Designing a minibinder against Dehalobacter RecX

The surface our binder covers on the regulatory protein RecX, from Dehalobacter, is made of helices and a short loop, with hydrophobic side chains set among polar and charged ones. The binder has 75 residues and approaches it with two helices joined by a loop. Every structure here is a computed model, so each effect on binding is a prediction, not a measurement.

Target sequence: MMNRNQASPKKSVLGAALDFLSRRQLSARQLAGKLEAKGYSAEENAEALRKLEEWKYIDDRQYALSYVKSKETRFSRIRICIELQKAGLDNRMISLVMDEYYPEQQEVQNCLLLGRKMFEQEYRKYQKKSLNDQNRNIHPKELYLRKKVGDKLLAKGYQLDIVKKVLEEIIIFDNL

Starting binder: SDDESAELTYRFLRILLENARYMDEPYGNPARARRMYEAIKAIAEEMLADPNLSPEMREKFEKLREEIERNLRRM

The two are predicted to dock like this:
């Protein structure tokens, strides 16, 4: 005996997908995950994804480009590549997008620019600490700032050798 | 994911682990280092959850997870 319809008709898988996309940009994997969580079958999801890709409502290359553009000033290539992998993009596409829009030379420059901003912020904190701790020993300026800025850059995922190089440039410039 | 893709992810995680270990040194920020260890571990665990991961890559990510856990316990 066939089951009667147990609930009101839900949106078609395509209608549900368009609703998700109306709220934010998604990769194909992210959209598939949301549709699966809503209970649509794998066959329904594959059909919807195919149509949406054909119609350009999802575009993993454009997703990667938008993500890189939004993050390149504050994160390393490694951190961005990992997040794009988690979004389901293949490594060939990631490599092409990164090489064109966030090449390695730009990463060093972005690390330097970010490090200079962090240095200025930490220098202000160091100055306040020096004034407030008049009766106490205080770390040498270079050691304090190198550690504080360096750790923040490392947390953004910049490689250690890049961070060391950037810190040397920032510290030398400040001493001039 | 194929072995080439998994190997690339593994190399990225090794680089980030070096960062976390450097931040874990004296005069560092242990909370920041811990957050980075936890983030690396979460990605390694995601890779290990893939039933298609090759035995060779599975061993690499398992050893990576164990190394991170040892570092976290020492903090």
């Amino acid at each position: 005996m066939m089951n009667r319809n147990q609930a009101s008709p839900k949106k078609s898988v395509l209608g549900a997908a368009l609703d998700f996309l109306s709220r934010r940009q998604l990769s194909a994997r992210q959209l598939a995950g949301k549709l699966e969580a809503k209970g649509y079958s794998a066959e329904e999801n594959a059909e919807a994804l195919r149509k949406l890709e054909e119609w350009k409502y999802i575009d993993d290359r454009q997703y990667a480009l938008s993500y890189v553009k939004s993050k390149e000033t504050r994160f390393s290539r490694i951190r961005i590549c990992i997040e794009l992998q988690k979004a389901g993009l293949d490594n060939r596409m990631i490599s092409l997008v990164m090489d064109e829009y966030y090449p390695e030379q730009q990463e060093v420059q972005n690390c330097l620019l970010l490090g200079r901003k962090m240095f200025e912020q930490e220098y202000r904190k160091y100055q306040k600490k020096s004034l407030n701790d008049q009766n106490r020993n205080i770390h040498p300026k270079e050691l304090y700032l190198r550690k504080k800025v360096g750790d923040k850059l490392l947390a953004k995922g910049y490689q250690l050798d890049i961070v060391k190089k950037v810190l040397e440039e920032i510290i030398i410039f400040d001493n001039l | 994911s194929d072995d080439e893709s998994a190997e690339l992810t593994y190399r990225f995680l090794r680089i980030l682990l070096e960062n976390a270990r450097y931040m874990d040194e004296p005069y560092g920020n242990p909370a920041r280092a811990r957050r980075m260890y936890e983030a690396i571990k979460a990605i390694a665990e995601e890779m290990l959850a893939d039933p298609n991961l090759s035995p060779e890559m599975r061993e690499k990510f398992e050893k990576l997870r164990e190394e991170i856990e040892r570092n976290l316990r020492r903090m």

At the outset, the binder's first helix runs from target I78 and I82 to target L154, L160 and K164, while its second helix reaches target A155. All mutations are in the binder, and each mutant is compared with the parent, the best design up to that point.

1. Does binding survive R32Y intact? Yes, it is predicted to stay about the same. R32, on the second helix, only grazes target D151, K152 and A155, whereas the tyrosine ring rests against them. The backbone of binder N29 gains a hydrogen bond to target D151, but binder Y22 loses touch with target K164. Gains and losses may cancel, and the parent stays.

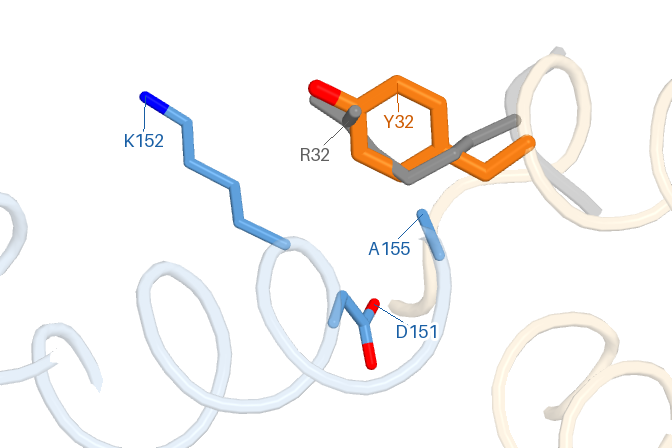
R32Y beside target D151, K152 and A155, with the old side chain gray, the new one orange and target residues blue. In every panel, a dashed line is a polar contact in that particular model; the description keeps to bonds found in a majority of the models.

2. What is the expected binding outcome of T9L + E18M? Probably diminished binding. On the first helix, T9 has no steady contact, and leucine there reaches target I82. Methionine at 18 lies against target L160, as the glutamate does. The added hydrophobic contact looks favorable, so the contacts do not explain the loss, and we keep the parent.

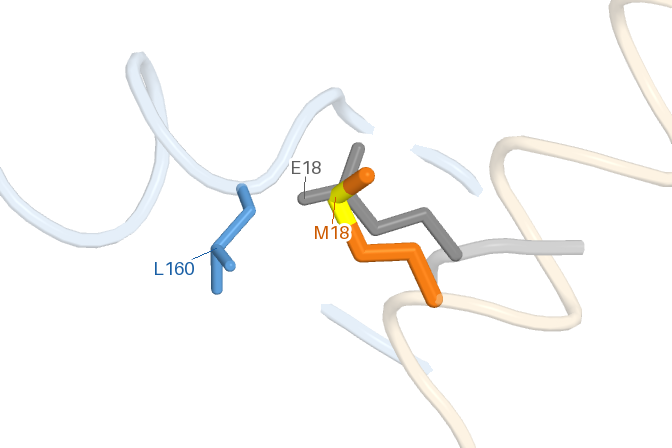
E18M next to target L160.

3. Is F12Y + I15A likely to harm binding? Yes, it is predicted to be very harmful. In the parent's first helix, F12 covers target I78 and I82, and I15 meets target I78 and Q159. The mutant has no reliable bound position and is dropped. A hydroxyl brought to a greasy patch could be costly, as could the space alanine leaves.

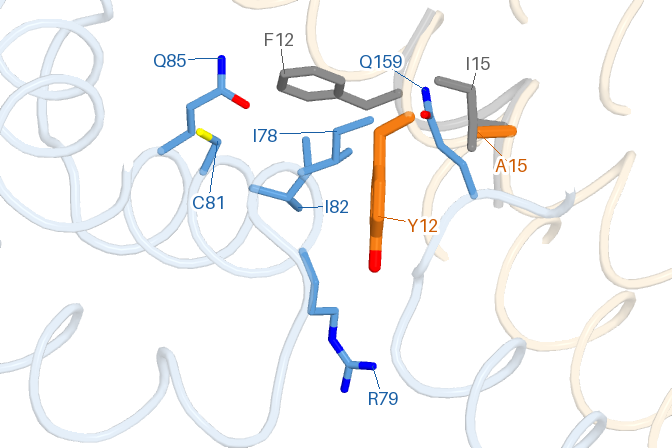
F12Y + I15A with target I78, R79, C81, I82, Q85 and Q159.

4. What does F12M + E46R do to affinity for the target? It raises the predicted affinity. Methionine keeps target I78 and trades target I82 for C81, perhaps because a flexible chain fits where a ring cannot. On the second helix, E46 has no steady contact, and arginine only brushes target K86. The backbone of binder S5 also gains a hydrogen bond to target N91. We cannot yet divide the credit, and both mutations enter the new parent.

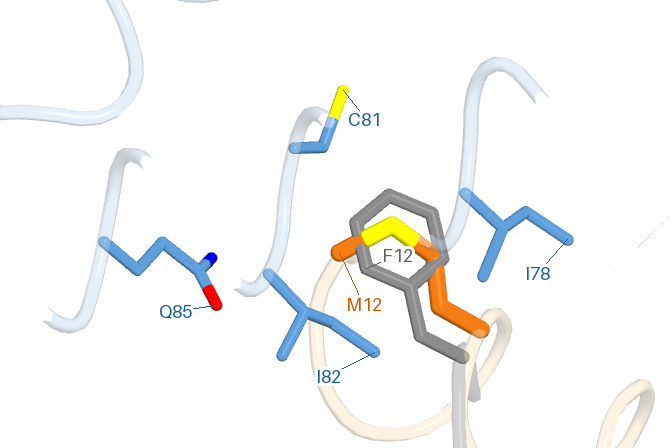
F12M among target I78, C81, I82 and Q85.

5. Does N19D + Y22W strengthen binding? No, modeled binding gets much weaker, with no dependable placement on the target. Both sites are on the first helix. N19 hydrogen-bonds to the backbone of target L154 and Y158, and Y22 lies against target L154, L160 and K164 in the starting design. Aspartate lacks asparagine's hydrogen-bond donor, and tryptophan may be too bulky. Either could be responsible, and neither is kept.

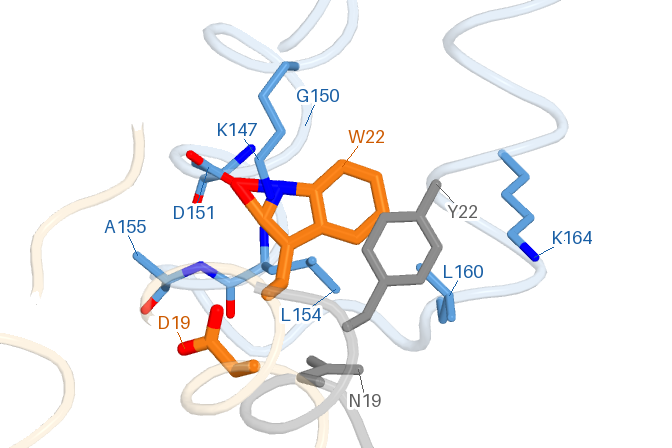
N19D + Y22W with target K147, D151, L154, A155, L160 and K164.

6. Does binding come through L8F + G28A intact? No, it is predicted to weaken sharply. Phenylalanine at 8, on the first helix, touches target N91 just as leucine does. In the loop, G28 skims target K147 and D151, while alanine skims only K147. Such small contact changes hardly account for so large a loss. The parent stands.

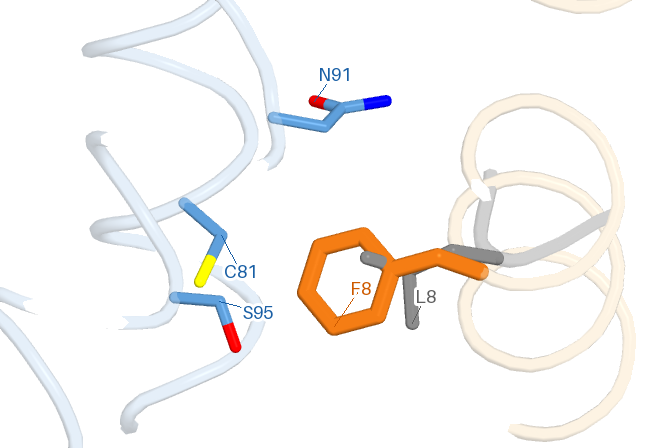
L8F near target C81, N91 and S95.

7. What should we expect from R46Y? Probably much diminished binding. The second-helix arginine is only at the edge of target K86, and tyrosine instead makes glancing contact with target R29. This lone mutation shows that position 46 matters in the models, although these faint contacts do not tell us why. R46 stays.

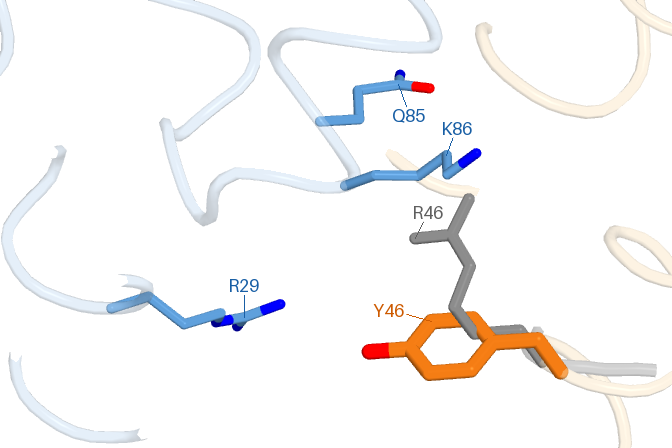
R46Y with target R29, Q85 and K86.

8. Is G28N likely to be harmful to binding? Yes, likely harmful. Like alanine, asparagine keeps the light touch on target K147 and loses the one on target D151. Glycine permits backbone angles that other residues find costly, so the binder's loop may need it to turn beside the target. That would fit both replacements, and we retain G28.

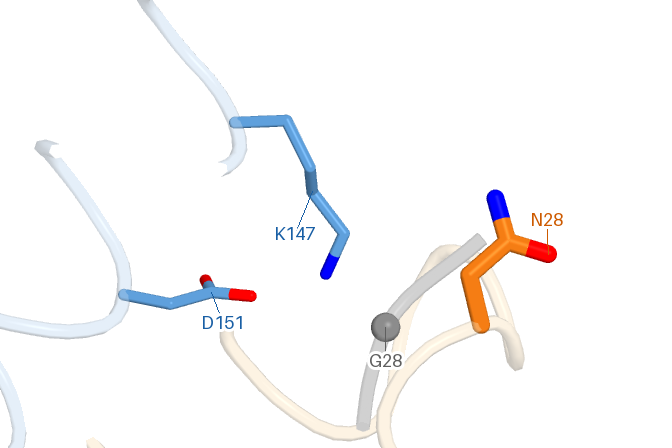
G28N beside target K147 and D151.

9. What does S5D + M12F do to affinity? It lowers the computed affinity. Near the start of the first helix, S5 hydrogen-bonds to target N91, while aspartate bonds to target Q85 instead. The restored phenylalanine meets target I78, R79 and I82 but not C81. Neighboring contacts shift too: binder E4 bonds to target N91, binder L8 moves from there to target I78 and C81, binder T9 loses its bond to target Q85, and binder L16 leaves target I78. The helix seems to sit differently, and the parent remains.

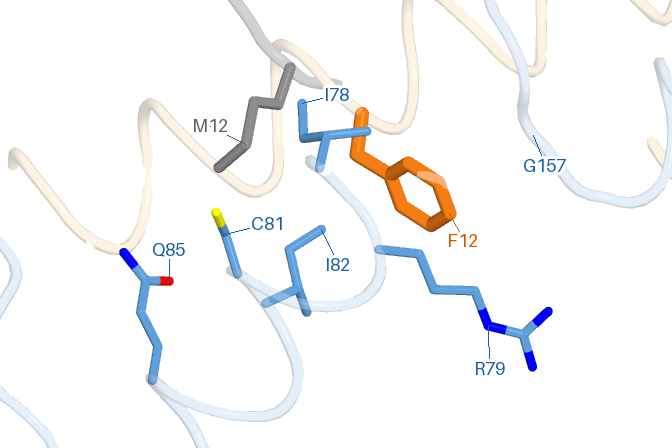
M12F with target I78, R79, C81, I82, Q85 and G157.

10. Does N19M + Y22Q make the binder hold more tightly? No, predicted binding is far weaker, and the mutant finds no convincing pose. Methionine cannot reproduce N19's hydrogen bonds to the target backbone, and glutamine offers target L154 and L160 less hydrophobic surface than tyrosine. Both losses are plausible causes, and we discard the pair.

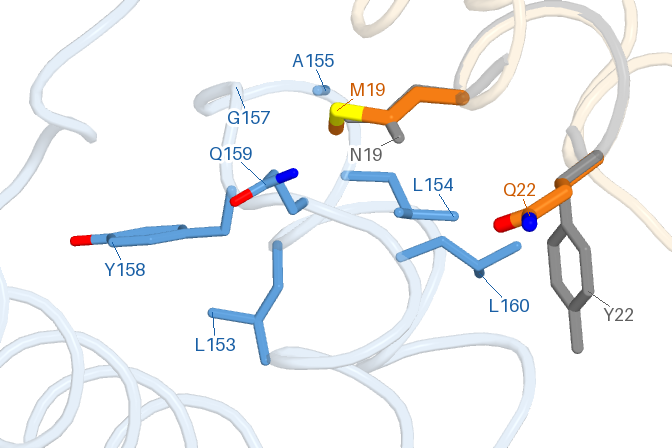
N19M + Y22Q, laid onto the earlier design's pose, with target L154, G157, Y158, Q159 and L160.

11. Does binding survive L16W + N19F? No, it is expected to weaken greatly. L16, on the first helix, fits against target I78 and G157, close to where N19 bonds to the target backbone. With both made aromatic, no trustworthy complex emerges. Crowding or lost hydrogen bonds could explain this, and the parent is unchanged.

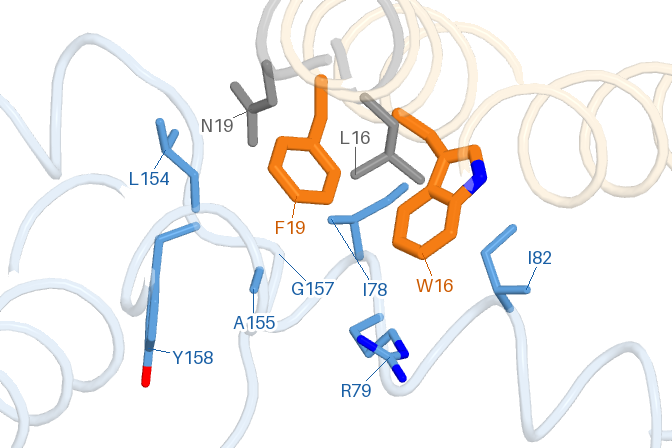
L16W + N19F with target I78, I82, L154, G157 and Y158.

12. What is the expected outcome of N19I + R32E? Probably much poorer binding. Isoleucine touches target L154 and G157 but forfeits the backbone hydrogen bonds. R32, which in this parent lies against target D151 and A155, becomes a glutamate that keeps only A155, possibly repelled by the aspartate. Binder L16 slips from target G157 to I82, and binder M23 leaves target D151. New hydrogen bonds from binder T9 and Y27, to target N91 and K147 respectively, evidently do not compensate. We keep the parent.

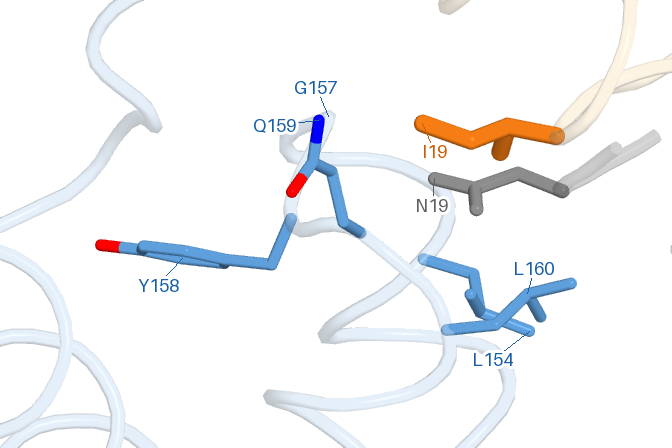
N19I with target L154, G157, Y158, Q159 and L160.

13. Is N19E + N29H likely to hurt binding? Yes, likely severely, and the bound arrangement becomes uncertain. Glutamate is longer than N19 and cannot donate a hydrogen bond. Histidine replaces a loop residue that only grazes target D151. This pair is dropped too. Every replacement of N19 so far fares badly, which suggests that its amide matters, though each comes with a second mutation.

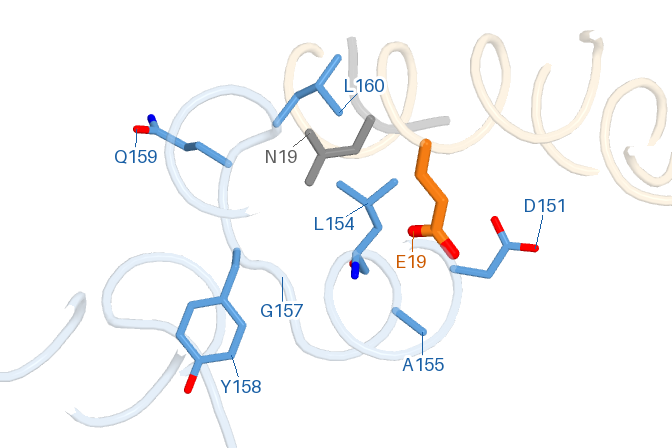
N19E with target D151, L154, G157, Y158 and L160.

14. What does L8Y + T9H do to affinity? It greatly lowers the predicted affinity, leaving no well-defined pose. In the parent, L8 rests on target N91 and T9 hydrogen-bonds to target Q85. Adjacent rings may be too large for this stretch of the first helix, though we cannot single out either. Neither goes forward.

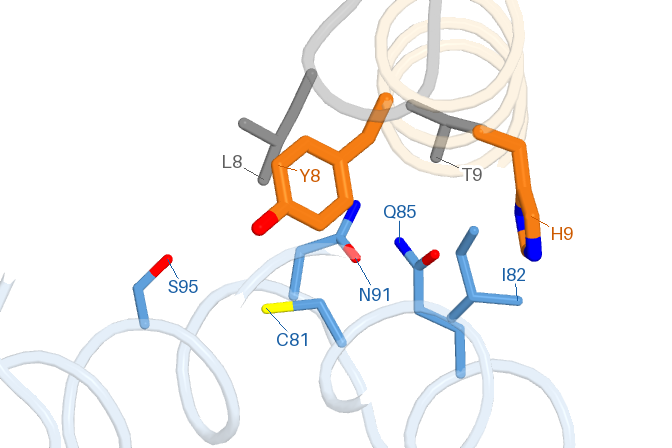
L8Y + T9H with target C81, I82, Q85, N91 and S95.

15. Does L16E + E18D strengthen binding? No, computed binding gets much weaker, and the model cannot place the binder with confidence. Glutamate brings a charge to the spot where leucine covers target I78 and G157. Aspartate shortens the side chain that reaches target L160 and is less suited to a helix. Both may contribute, so the parent stays.

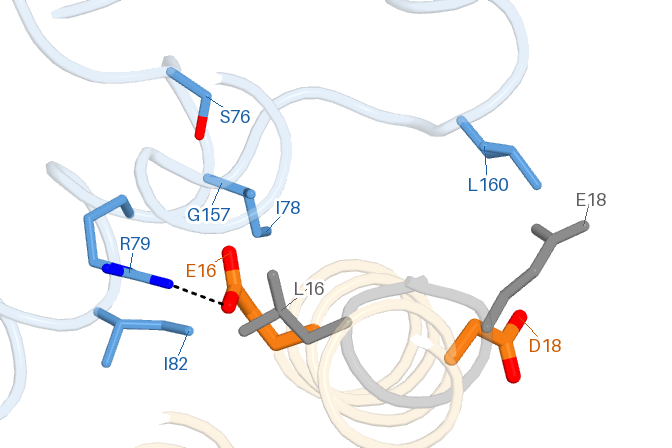
L16E + E18D with target I78, I82, G157 and L160.

16. Does binding survive S5D intact? Yes, and it is predicted to improve. Aspartate keeps a side-chain hydrogen bond to target N91, although the backbone bond is lost. A carboxylate may be a better partner for that amide, and a negative charge often stabilizes the start of a helix. D5 joins the parent. Since mutant 9 differs from this one only by M12F, its loss points to phenylalanine, favoring methionine at 12.

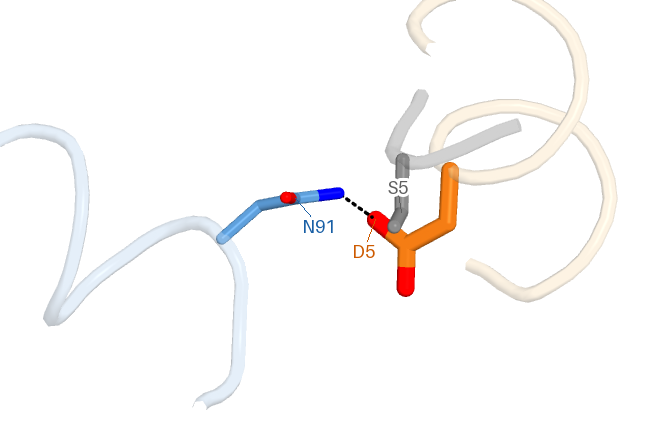
S5D beside target N91.

17. What is the expected binding outcome of I15T + N29T? Probably improved binding. Threonine at 15 preserves isoleucine's contacts with target I78 and Q159. In the loop, where N29 only grazes target D151, threonine settles against it and forms hydrogen bonds through both backbone and side chain. Binder R32 shifts from target A155 to K152, despite their like charges. The new bonds are a plausible source of the gain, but neither mutation is tested alone. Both are kept.

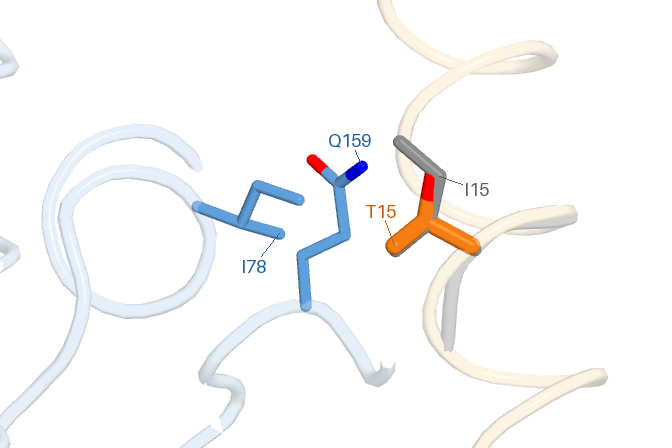
I15T with target I78 and Q159.

Mutant 17 is the best design overall, carrying S5D + F12M + I15T + N29T + E46R. Its predicted binding is far better than that of the start, and its interface is modeled with confidence.

Final binder: SDDEDAELTYRMLRTLLENARYMDEPYGTPARARRMYEAIKAIAERMLADPNLSPEMREKFEKLREEIERNLRRM

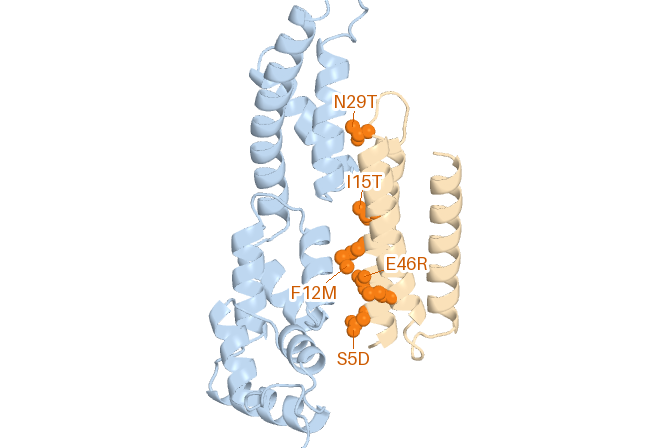
The final complex, with the target pale blue, the binder pale orange and the side chains that differ from the start as orange spheres.

So what does this target want from a binder? The predictions favor a first helix that covers target I78, C81 and I82 with nonaromatic hydrophobic side chains, M12 and L16, with either threonine or isoleucine alongside at 15. Toward the helix's start, they favor D5 and L8 against target N91, and T9 bonding to target Q85. Farther along, they favor keeping N19 to bond with the backbone of target L154 and Y158, with binder E18, Y22 and M23 covering the patch around target L154, A155 and L160. In the loop, the preferred designs have glycine at 28 and a small hydrogen-bonding residue, T29, facing target D151. On the second helix, position 32 accepts arginine or tyrosine, while 46 prefers arginine to tyrosine for reasons that remain unclear.

The predictions most directly discourage phenylalanine at 12, asparagine at 28 and tyrosine at 46. On the less certain evidence of paired mutations, they also argue against replacing N19 or Y22, putting rings at 8, 9 or 16, and placing a negative charge at 16 or 32.